Redesigning an antibody Fv against ribosomal protein L29

The target is 50S ribosomal protein L29 from candidate-phyla bacteria: MFQTDEKYERKLKSLQLELMNLGSLKDKLERQLLYDKLSPGAEKLINIRLVQIRKCYIAKLYQLRDHKDGKTTD

The starting heavy (HC) and light (LC) chains, each numbered sequentially: VH: EVQLVESGGGLVQPGGSLRLSCAASGYTINSLVIHWVRQAPGKGLEWVGMITPVKGLTRFNPNFKDRFTISADTSKNTAYLQMNSLRAEDTAVYYCATFQGGGLALGYWGQGTLVTVSS VL: DIQMTQSPSSLSASVGDRVTITCKSSQSITDSGGGPGAAAWYQQKPGKAPKLLIYWTLNLQSGVPSRFSGSGSGTDFTLTISSLQPEDFATYYCQQGNIFSLTFGQGTKVEIK

The two are predicted to dock like this:
């Protein structure tokens, strides 16, 4: 890996924070689907939001792994 | 920590019925999603269905929708798989399992209960 | 209706070998009602319940050795064992789905030469 320790740690913390925020939102919406009484319209809307949030979440998981493996140089 | 224990398996004749139990401990079943998964001897895992006990919401693998039902009794902290019109191909170990928090993956499994459908 | 196909169905390898198992879904999970890209992998030994190894394609379950890793996107997912150990003799299953519906692959039996 070739980054300064400070630059590496800032990017690492940024990715971890983004994952935490996306993860929290994902978990909140999944719990609503599992545990709340929802109208069919609300259920559909939550599912649409979940598709996008999950795409972002998995993309961030890959970015974190790549950062830890030293594949990013900037 | 969630623990799950299946019971109620045994020998049953074709066309018969059997009710399996999945007793949970360490957590109220109202906080869980209970999945049933089966495995025929020498075969792979097959998802049967699920329940959210707090909502009474169930979903099934279409292969089982007409013959199997899933219910829960929150006062006994137990979910049930009711199997009707049993066939020889229903011979399997039946597991109950639940999600590990934060994922769509079954992190907690019981040890299974064997159902044998044979004349 | 989503189908999961694992390959190979069985394999034989020596201790220390790198082992790769693939899993392919018949369609993208993100298009089937909100279960996007979430693959899980399980290990099962004879007479035992399955044990979760990997969830969300990449995440290693707590207590699982770091020689196990996952990757994939879209319809194609892999489980890799970087250096096979004697205790890794088992059958491995992939699983995809959403919070309401799960589908397992048919399994891959790993035998040690």
């Amino acid at each position: 890996m070739f980054q300064t320790d400070e630059k590496y740690e800032r990017k690492l913390k940024s990715l971890q924070l983004e994952l935490m925020n996306l993860g929290s939102l994902k978990d909140k919406l999944e719990r609503q689907l599992l545990y709340d009484k929802l109208s069919p319209g609300a259920e559909k809307l939550i599912n649409i939001r979940l598709v996008q949030i999950r795409k972002c979440y998995i993309a961030k998981l890959y970015q974190l792994r790549d950062h830890k493996d030293g594949k990013t140089t900037d | 920590e969630v623990q799950l224990v299946e019971s109620g398996g045994g020998l049953v004749q074709p066309g018969g019925s059997l009710r399996l139990s999945c007793a949970a401990s360490g957590y109220t079943i109202n906080s869980l999603v209970i999945h049933w998964v089966r495995q025929a001897p020498g075969k792979g895992l097959e998802w049967v269905g699920m329940i959210t006990p707090v909502k009474g919401l169930t979903r099934f693998n279409p292969n089982f929708k007409d013959r199997f039902t899933i219910s829960a009794d929150t006062s006994k902290n137990t979910a049930y798989l009711q199997m009707n019109s049993l066939r020889a191909e229903d011979t399997a170990v039946y597991y109950c399992a639940t999600f590990q928090g934060g994922g769509l993956a079954l992190g907690y499994w019981g040890q299974g209960t064997l159902v044998t459908v044979s004349s | 209706d989503i189908q999961m196909t694992q390959s190979p169905s069985s394999l034989s390898a020596s201790v220390g070998d790198r082992v790769t198992i693939t899993c392919k879904s018949s369609q993208s999970i993100t298009d089937s009602g909100g279960g996007p890209g979430a693959a899980a992998w399980y290990q099962q030994k004879p007479g035992k319940a399955p044990k979760l190894l990997i969830y969300w394609t990449l995440n290693l379950q707590s207590g699982v050795p770091s020689r196990f890793s996952g990757s994939g996107s879209g319809t194609d997912f892999t489980l890799t064992i970087s250096s096979l150990q004697p205790e890794d003799f088992a059958t491995y299953y992939c699983q995809q789905g959403n919070i309401f519906s799960l589908t397992f692959g048919q399994g891959t039996k790993v035998e040690i030469k």

All structures and effects of sequence changes here are inferred from computed models, not measured.

Round 1 tries LC G34→R/LC F100→D. LC G34, in CDR-L1, grazes target R54, and LC F100, in CDR-L3, packs against target L33. The predicted affinity of the variant, set against the starting design, comes out behind. Its pose is too uncertain to read. A carboxylate is a poor partner for leucine, and one arginine may repel another, so either replacement could be responsible.

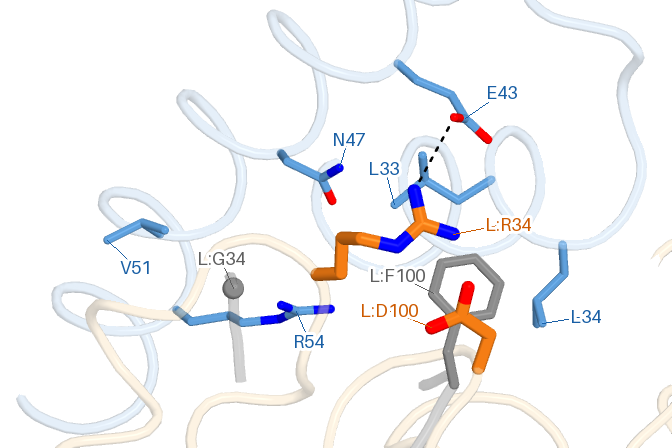
LC G34→R/LC F100→D, with old side chains in gray, new ones in orange and target residues, including L33 and R54, in blue. These views use one predicted model apiece and draw its polar contacts as dashes; a bond that most other predictions lack is treated as absent in the text.

Round 2 tries HC V33→Y/LC L58→M on the incumbent, the best design so far. The CDR-H1 valine rests on target L34, and the CDR-L2 leucine on target L61 and Y62. The model says the pair weakens the interface. No reliable pose emerges. Tyrosine may be too bulky for the valine's place, though the more flexible methionine cannot be cleared.

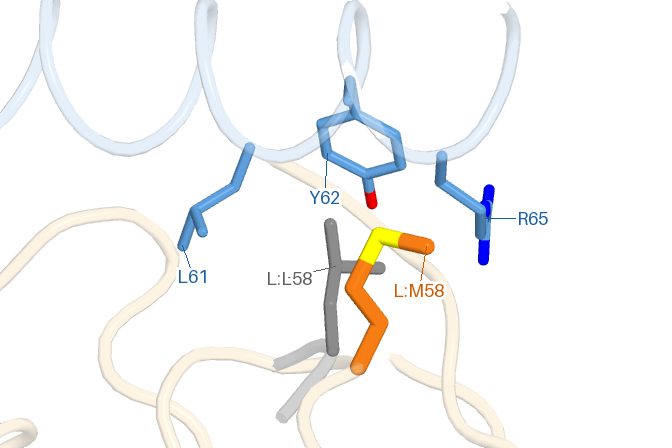
LC L58→M overlaid on the earlier pose, with target L61, Y62 and R65.

Round 3 tries LC L58→I/LC I99→F. LC L58 lies against target L61 and Y62, while LC I99, in CDR-L3, covers target E30, L33 and L34. Compared with the incumbent, the replacements produce equivalent predicted binding. Both keep their partners, and LC I58 also reaches target R65. These sites appear to accept more than one hydrophobic shape.

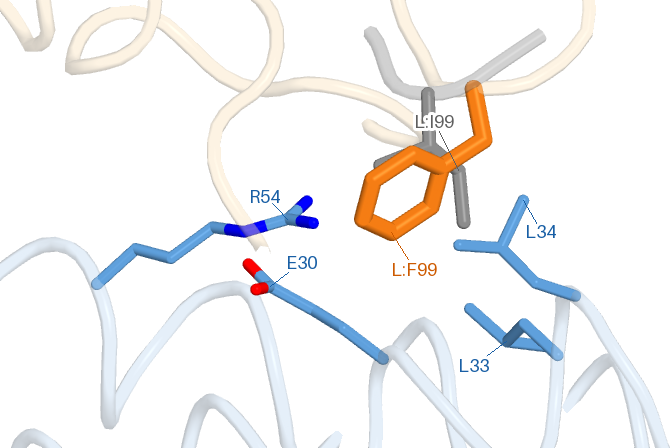
LC I99→F with target E30, L33, L34 and R54.

Round 4 tries LC G33→E/LC G35→S in CDR-L1. The first glycine has no lasting contact, and the second brushes target R54. Predicted affinity comes out even with the incumbent's. The variant's placement is uncertain, so contacts cannot explain the tie.

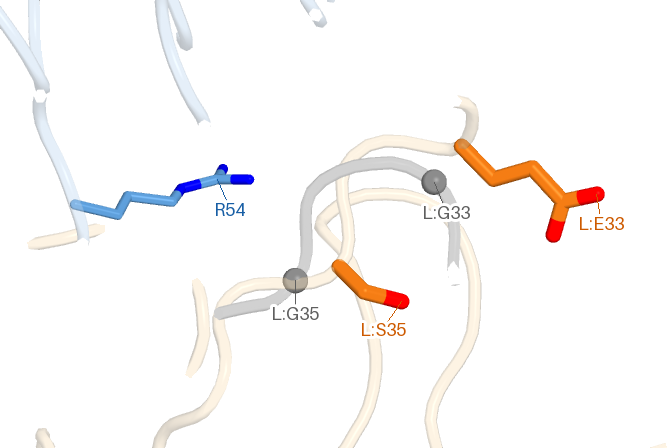
LC G33→E/LC G35→S with target R54.

Round 5 tries HC N30→V/LC G33→T. HC N30, in CDR-H1, just reaches target Y35, and LC G33 holds no steady contact. The model says the interface weakens. It offers no dependable pose. Both new residues are β-branched and might restrict their loops, but their effects cannot be separated.

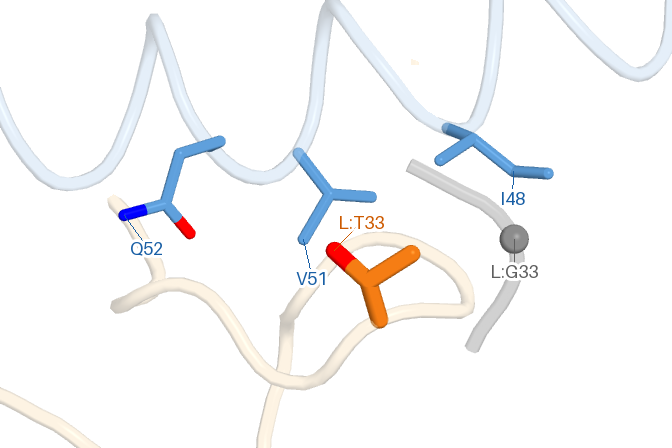
LC G33→T overlaid on the earlier pose, with target I48, V51 and Q52.

Round 6 tries HC V54→L/LC G33→K. The CDR-H2 valine packs against target Y35, while the glycine has no regular partner. The pair produces equivalent predicted binding. HC L54 stays on target Y35, and LC K33 skims target N47. The backbone hydrogen bond to target Y35 passes from HC S31 to HC L32, HC K55 loses its bond to the target L33 backbone, and LC L58 reaches target R65. Gains and losses plausibly cancel.

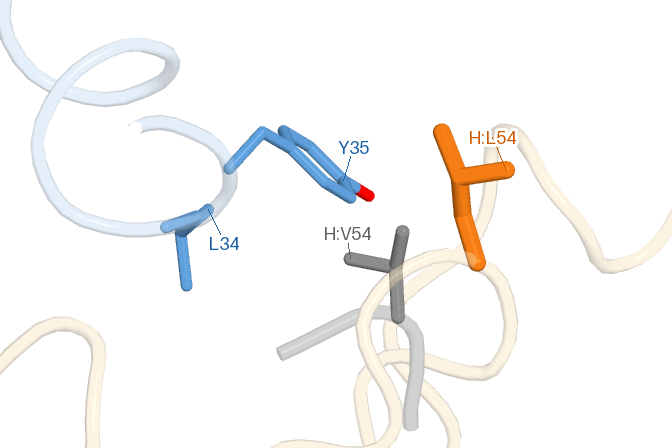
HC V54→L with target L34 and Y35.

Round 7 tries LC G35→A/LC G37→E. These CDR-L1 glycines lightly touch target R54 and I58, respectively. Set against the incumbent, predicted affinity comes out level. The alanine has no persistent contact, and the glutamate only grazes target I58. Neither engages the target much, which probably explains the tie.

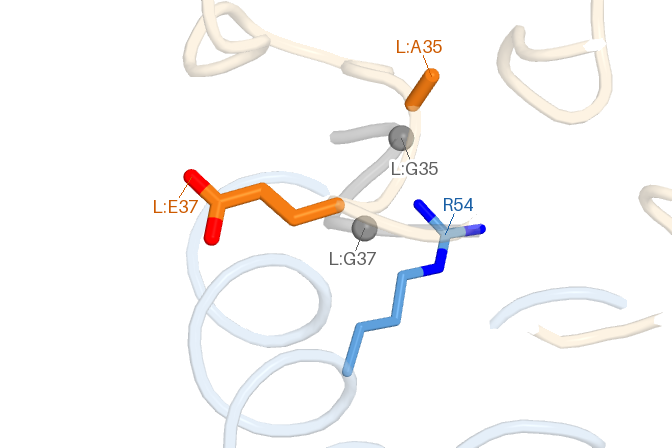
LC G35→A/LC G37→E with target R54.

Round 8 tries HC S31→G/LC G35→S. HC S31, in CDR-H1, hydrogen-bonds through its backbone to target Y35, and LC G35 brushes target R54. The model says the interface holds at about the same strength. Glycine keeps the backbone bond, which needs no side chain. LC S35 adds a hydrogen bond to target R54 without evident benefit, perhaps because water competes for such polar groups. The starting design remains the incumbent.

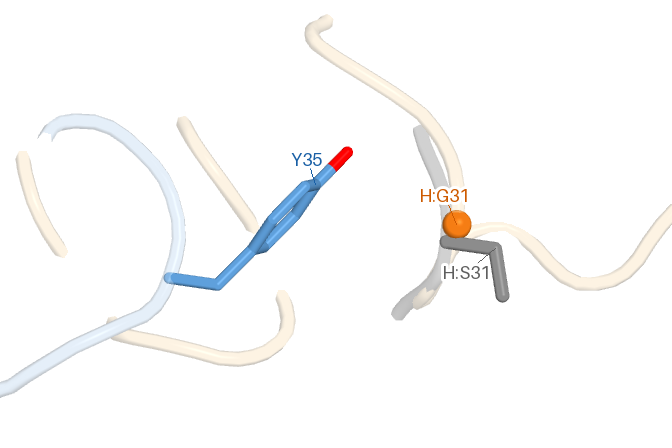
HC S31→G with target Y35.

Round 9 tries HC Q100→R/LC P36→Y. HC Q100, in CDR-H3, has no steady contact, and LC P36, in CDR-L1, packs against target R54. The replacements produce tighter predicted binding, and both are carried forward. LC Y36 still lies on target R54, while HC R100 remains without a partner. Elsewhere, LC L58 gains target R65 and LC F100 gains target L34. An aromatic ring suits the flat, charged end of arginine, and removing proline may free the loop, but an indirect effect of HC R100 is also possible.

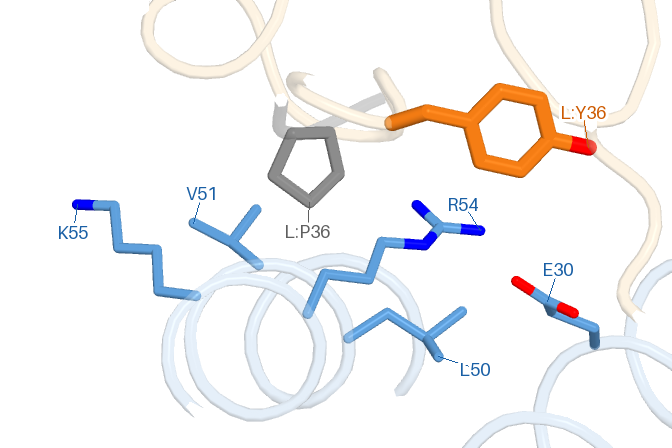
LC P36→Y with target E30, L50, V51, R54 and K55.

Round 10 tries LC A38→L/LC I99→P. The CDR-L1 alanine barely reaches target I58, and the isoleucine now packs against target E30 and L34. Predicted affinity comes out ahead, making this variant the incumbent. The pose shifts. LC L38 packs against target K26 and Y57, while LC W56 lets go of those residues and of target R54. LC P99 keeps the isoleucine's partners. HC V33 gains target Y35, and the backbones of HC G101 and HC G103 hydrogen-bond to target R31 and D27, respectively. Leucine's longer reach and proline's stiffness may together favor a seating that engages CDR-H3 more closely.

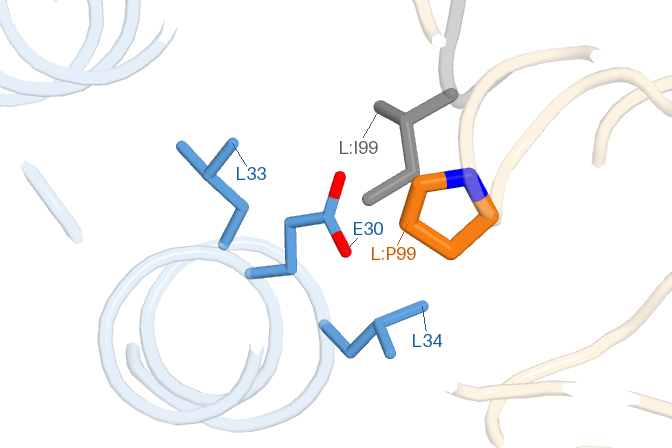
LC I99→P with target E30, L33 and L34.

Round 11 tries HC G102→R/LC G35→L. HC G102, in CDR-H3, now grazes target D27, and LC G35 grazes target R54. The model says the pair strengthens the interface, and both replacements join the incumbent. HC R102 packs against target M20, with no salt bridge evident, and LC L35 lightly touches target V51 and R54. Arginine's long aliphatic stem suits methionine, so added nonpolar contact is a plausible reason, though neither replacement is tested alone.

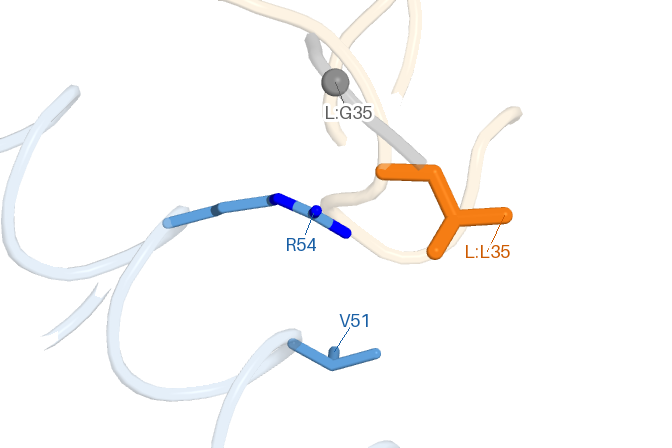
LC G35→L with target V51 and R54, the previous binder overlaid on the variant's pose.

Round 12 tries HC L104→Y/LC T57→D. The CDR-H3 leucine packs against target D27, E30 and R31, and the CDR-L2 threonine against target L61. The pair produces much looser predicted binding than the incumbent. The model cannot place the variant with confidence. Tyrosine may crowd the target helix, and aspartate puts a charge where threonine met a hydrophobic side chain.

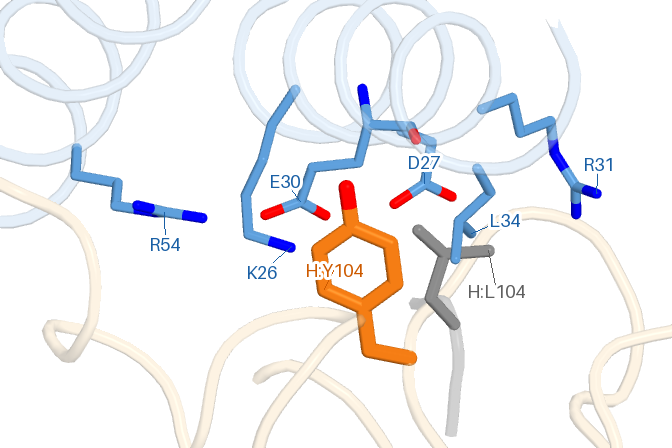
HC L104→Y overlaid on the earlier pose, with target K26, D27, E30, R31, L34 and R54.

Round 13 tries HC L104→N/LC L35→D. HC L104 sits against target D27, E30 and R31, while LC L35 skims target V51 and R54. Predicted affinity comes out behind. HC N104 only brushes target K26, E30 and R31. LC D35 forms salt bridges with target K26 and R54 but sits near the like charge of target E30. LC G33 gains a backbone hydrogen bond to target R54, while the bonds from HC G101 to target R31 and from LC W56 to target D27 disappear. The salt bridges seem unable to repay the repulsion and lost contacts.

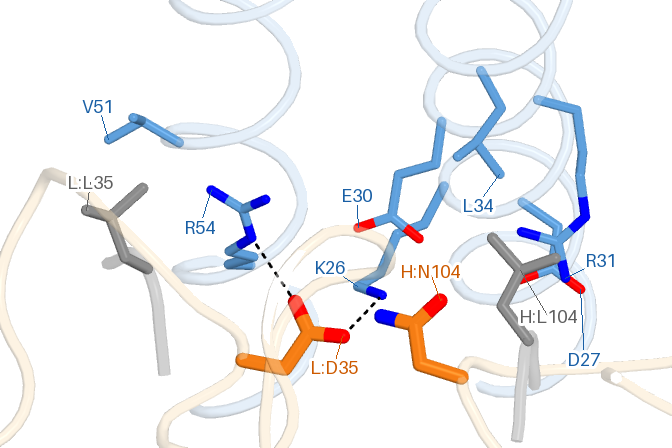
HC L104→N/LC L35→D with target K26, D27, E30, R31, L34, V51 and R54.

Round 14 tries LC I29→Y/LC G34→N in CDR-L1. The isoleucine packs against target I58, and the glycine lightly touches target V51, R54 and K55. The model says interface strength is about unchanged, so the incumbent stays. LC Y29 keeps no steady contact, and framework residue LC S73 loses its hydrogen bond to target R65. A new backbone bond from LC N34 to target R54 may compensate, or the lost contacts may matter little.

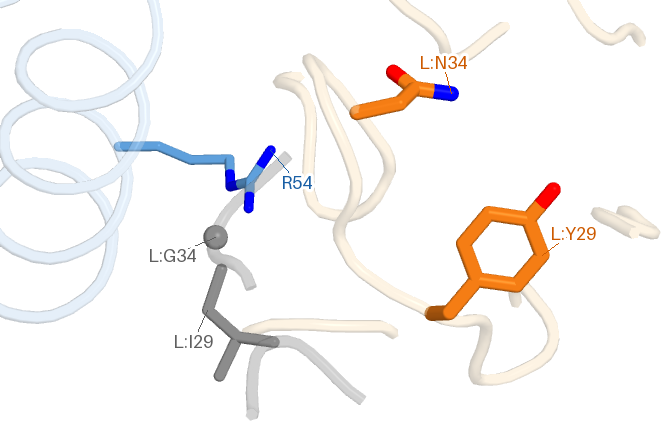
LC I29→Y/LC G34→N with target R54, the previous binder overlaid on the variant's pose.

Round 15 tries LC P99→M/LC F100→W in CDR-L3. The proline packs against target E30 and L34, and the phenylalanine against target L33 and L34. The replacements produce looser predicted binding. Both keep those partners, LC M99 adds target L33, and HC F99 reaches target L34. However, HC K55 no longer packs against target Y35, nor LC W56 against target M20. Extra bulk or lost rigidity may unsettle contacts farther away.

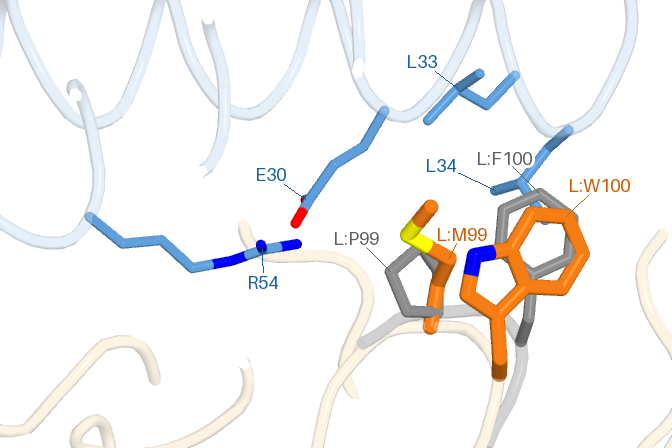
LC P99→M/LC F100→W with target E30, L33, L34 and R54.

Round 16 tries HC L104→R/LC I29→V. The leucine lies against target D27, E30 and R31, and the isoleucine against target I58. Predicted affinity comes out far behind the incumbent's. No trustworthy pose remains. Since LC I29 lost its contact in round 14 without a net penalty, suspicion falls on HC R104. Despite the nearby acids, the site may prefer a compact nonpolar group against the stems of its charged residues, which would also fit the tyrosine and asparagine results.

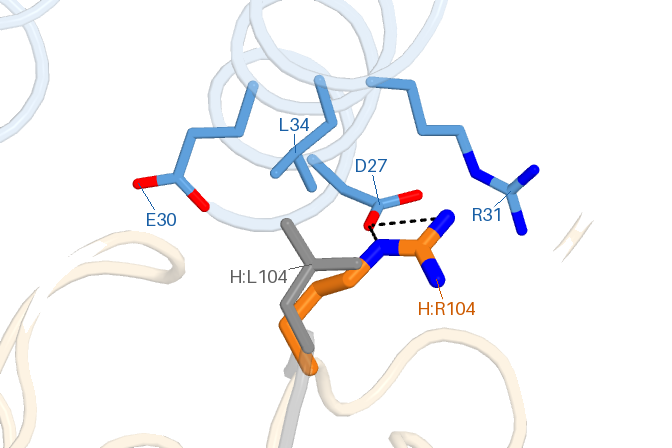
HC L104→R with target D27, E30, R31 and L34.

Round 17 tries HC M50→I/LC W56→S. HC M50, in CDR-H2, grazes target L34. LC W56, in CDR-L2, packs against target M20, G23, S24 and D27, hydrogen-bonds to target D27, and bonds through its backbone to target Y57. The model says the pair greatly weakens the interface. The pose is unresolved. Serine cannot cover the helix surface that tryptophan spans beside the small target G23, which is the likelier cause, though HC I50 may contribute.

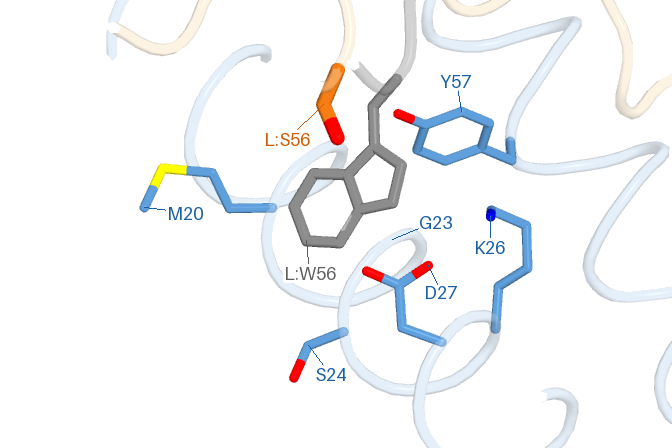
LC W56→S with target M20, G23, S24, K26, D27 and Y57.

The best design overall comes from round 11 and carries HC Q100→R/HC G102→R/LC G35→L/LC P36→Y/LC A38→L/LC I99→P. Its predicted binding is far better than the start's, and its modelled interface is moderately confident.

The final sequence: VH: EVQLVESGGGLVQPGGSLRLSCAASGYTINSLVIHWVRQAPGKGLEWVGMITPVKGLTRFNPNFKDRFTISADTSKNTAYLQMNSLRAEDTAVYYCATFRGRGLALGYWGQGTLVTVSS VL: DIQMTQSPSSLSASVGDRVTITCKSSQSITDSGGLYGLAAWYQQKPGKAPKLLIYWTLNLQSGVPSRFSGSGSGTDFTLTISSLQPEDFATYYCQQGNPFSLTFGQGTKVEIK

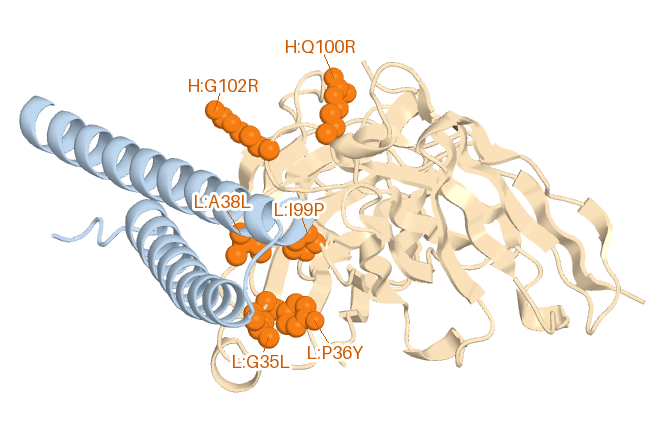
The final complex, with the target in pale blue, the binder in pale orange and side chains that differ from the start as orange spheres.

The predictions favor nonpolar packing along this target's helices, even where the surface is charged. Because every round pairs replacements, individual preferences remain inferences. The strongest candidates for anchors are a large aromatic at LC W56, across target M20, G23, S24 and D27, and a compact aliphatic side chain at HC L104, against target D27, E30 and R31. Beside them, HC G101 and HC G103 supply backbone hydrogen bonds, and the long side chain of HC R102 reaches target M20.

The hydrophobic patch of target L33, L34 and Y35 is best met by modest side chains at HC V33, HC T52 and HC V54, together with LC P99 and LC F100. HC S31 and HC K55 add hydrogen bonds around it. Leucine at LC 38 suits target K26 and Y57, while the small LC T57 and LC S73 meet target L61, Y62 and R65. LC positions 33 to 35 tolerate several replacements, but new polar bonds from there to target R54 bring no net predicted gain.

The predictions argue against shrinking LC W56, putting tyrosine, asparagine or arginine at HC 104, enlarging LC 99 and LC 100 together, and placing acids against target L33 or L61. They also discourage giving up close packing for salt bridges on a surface where positive and negative charges lie side by side.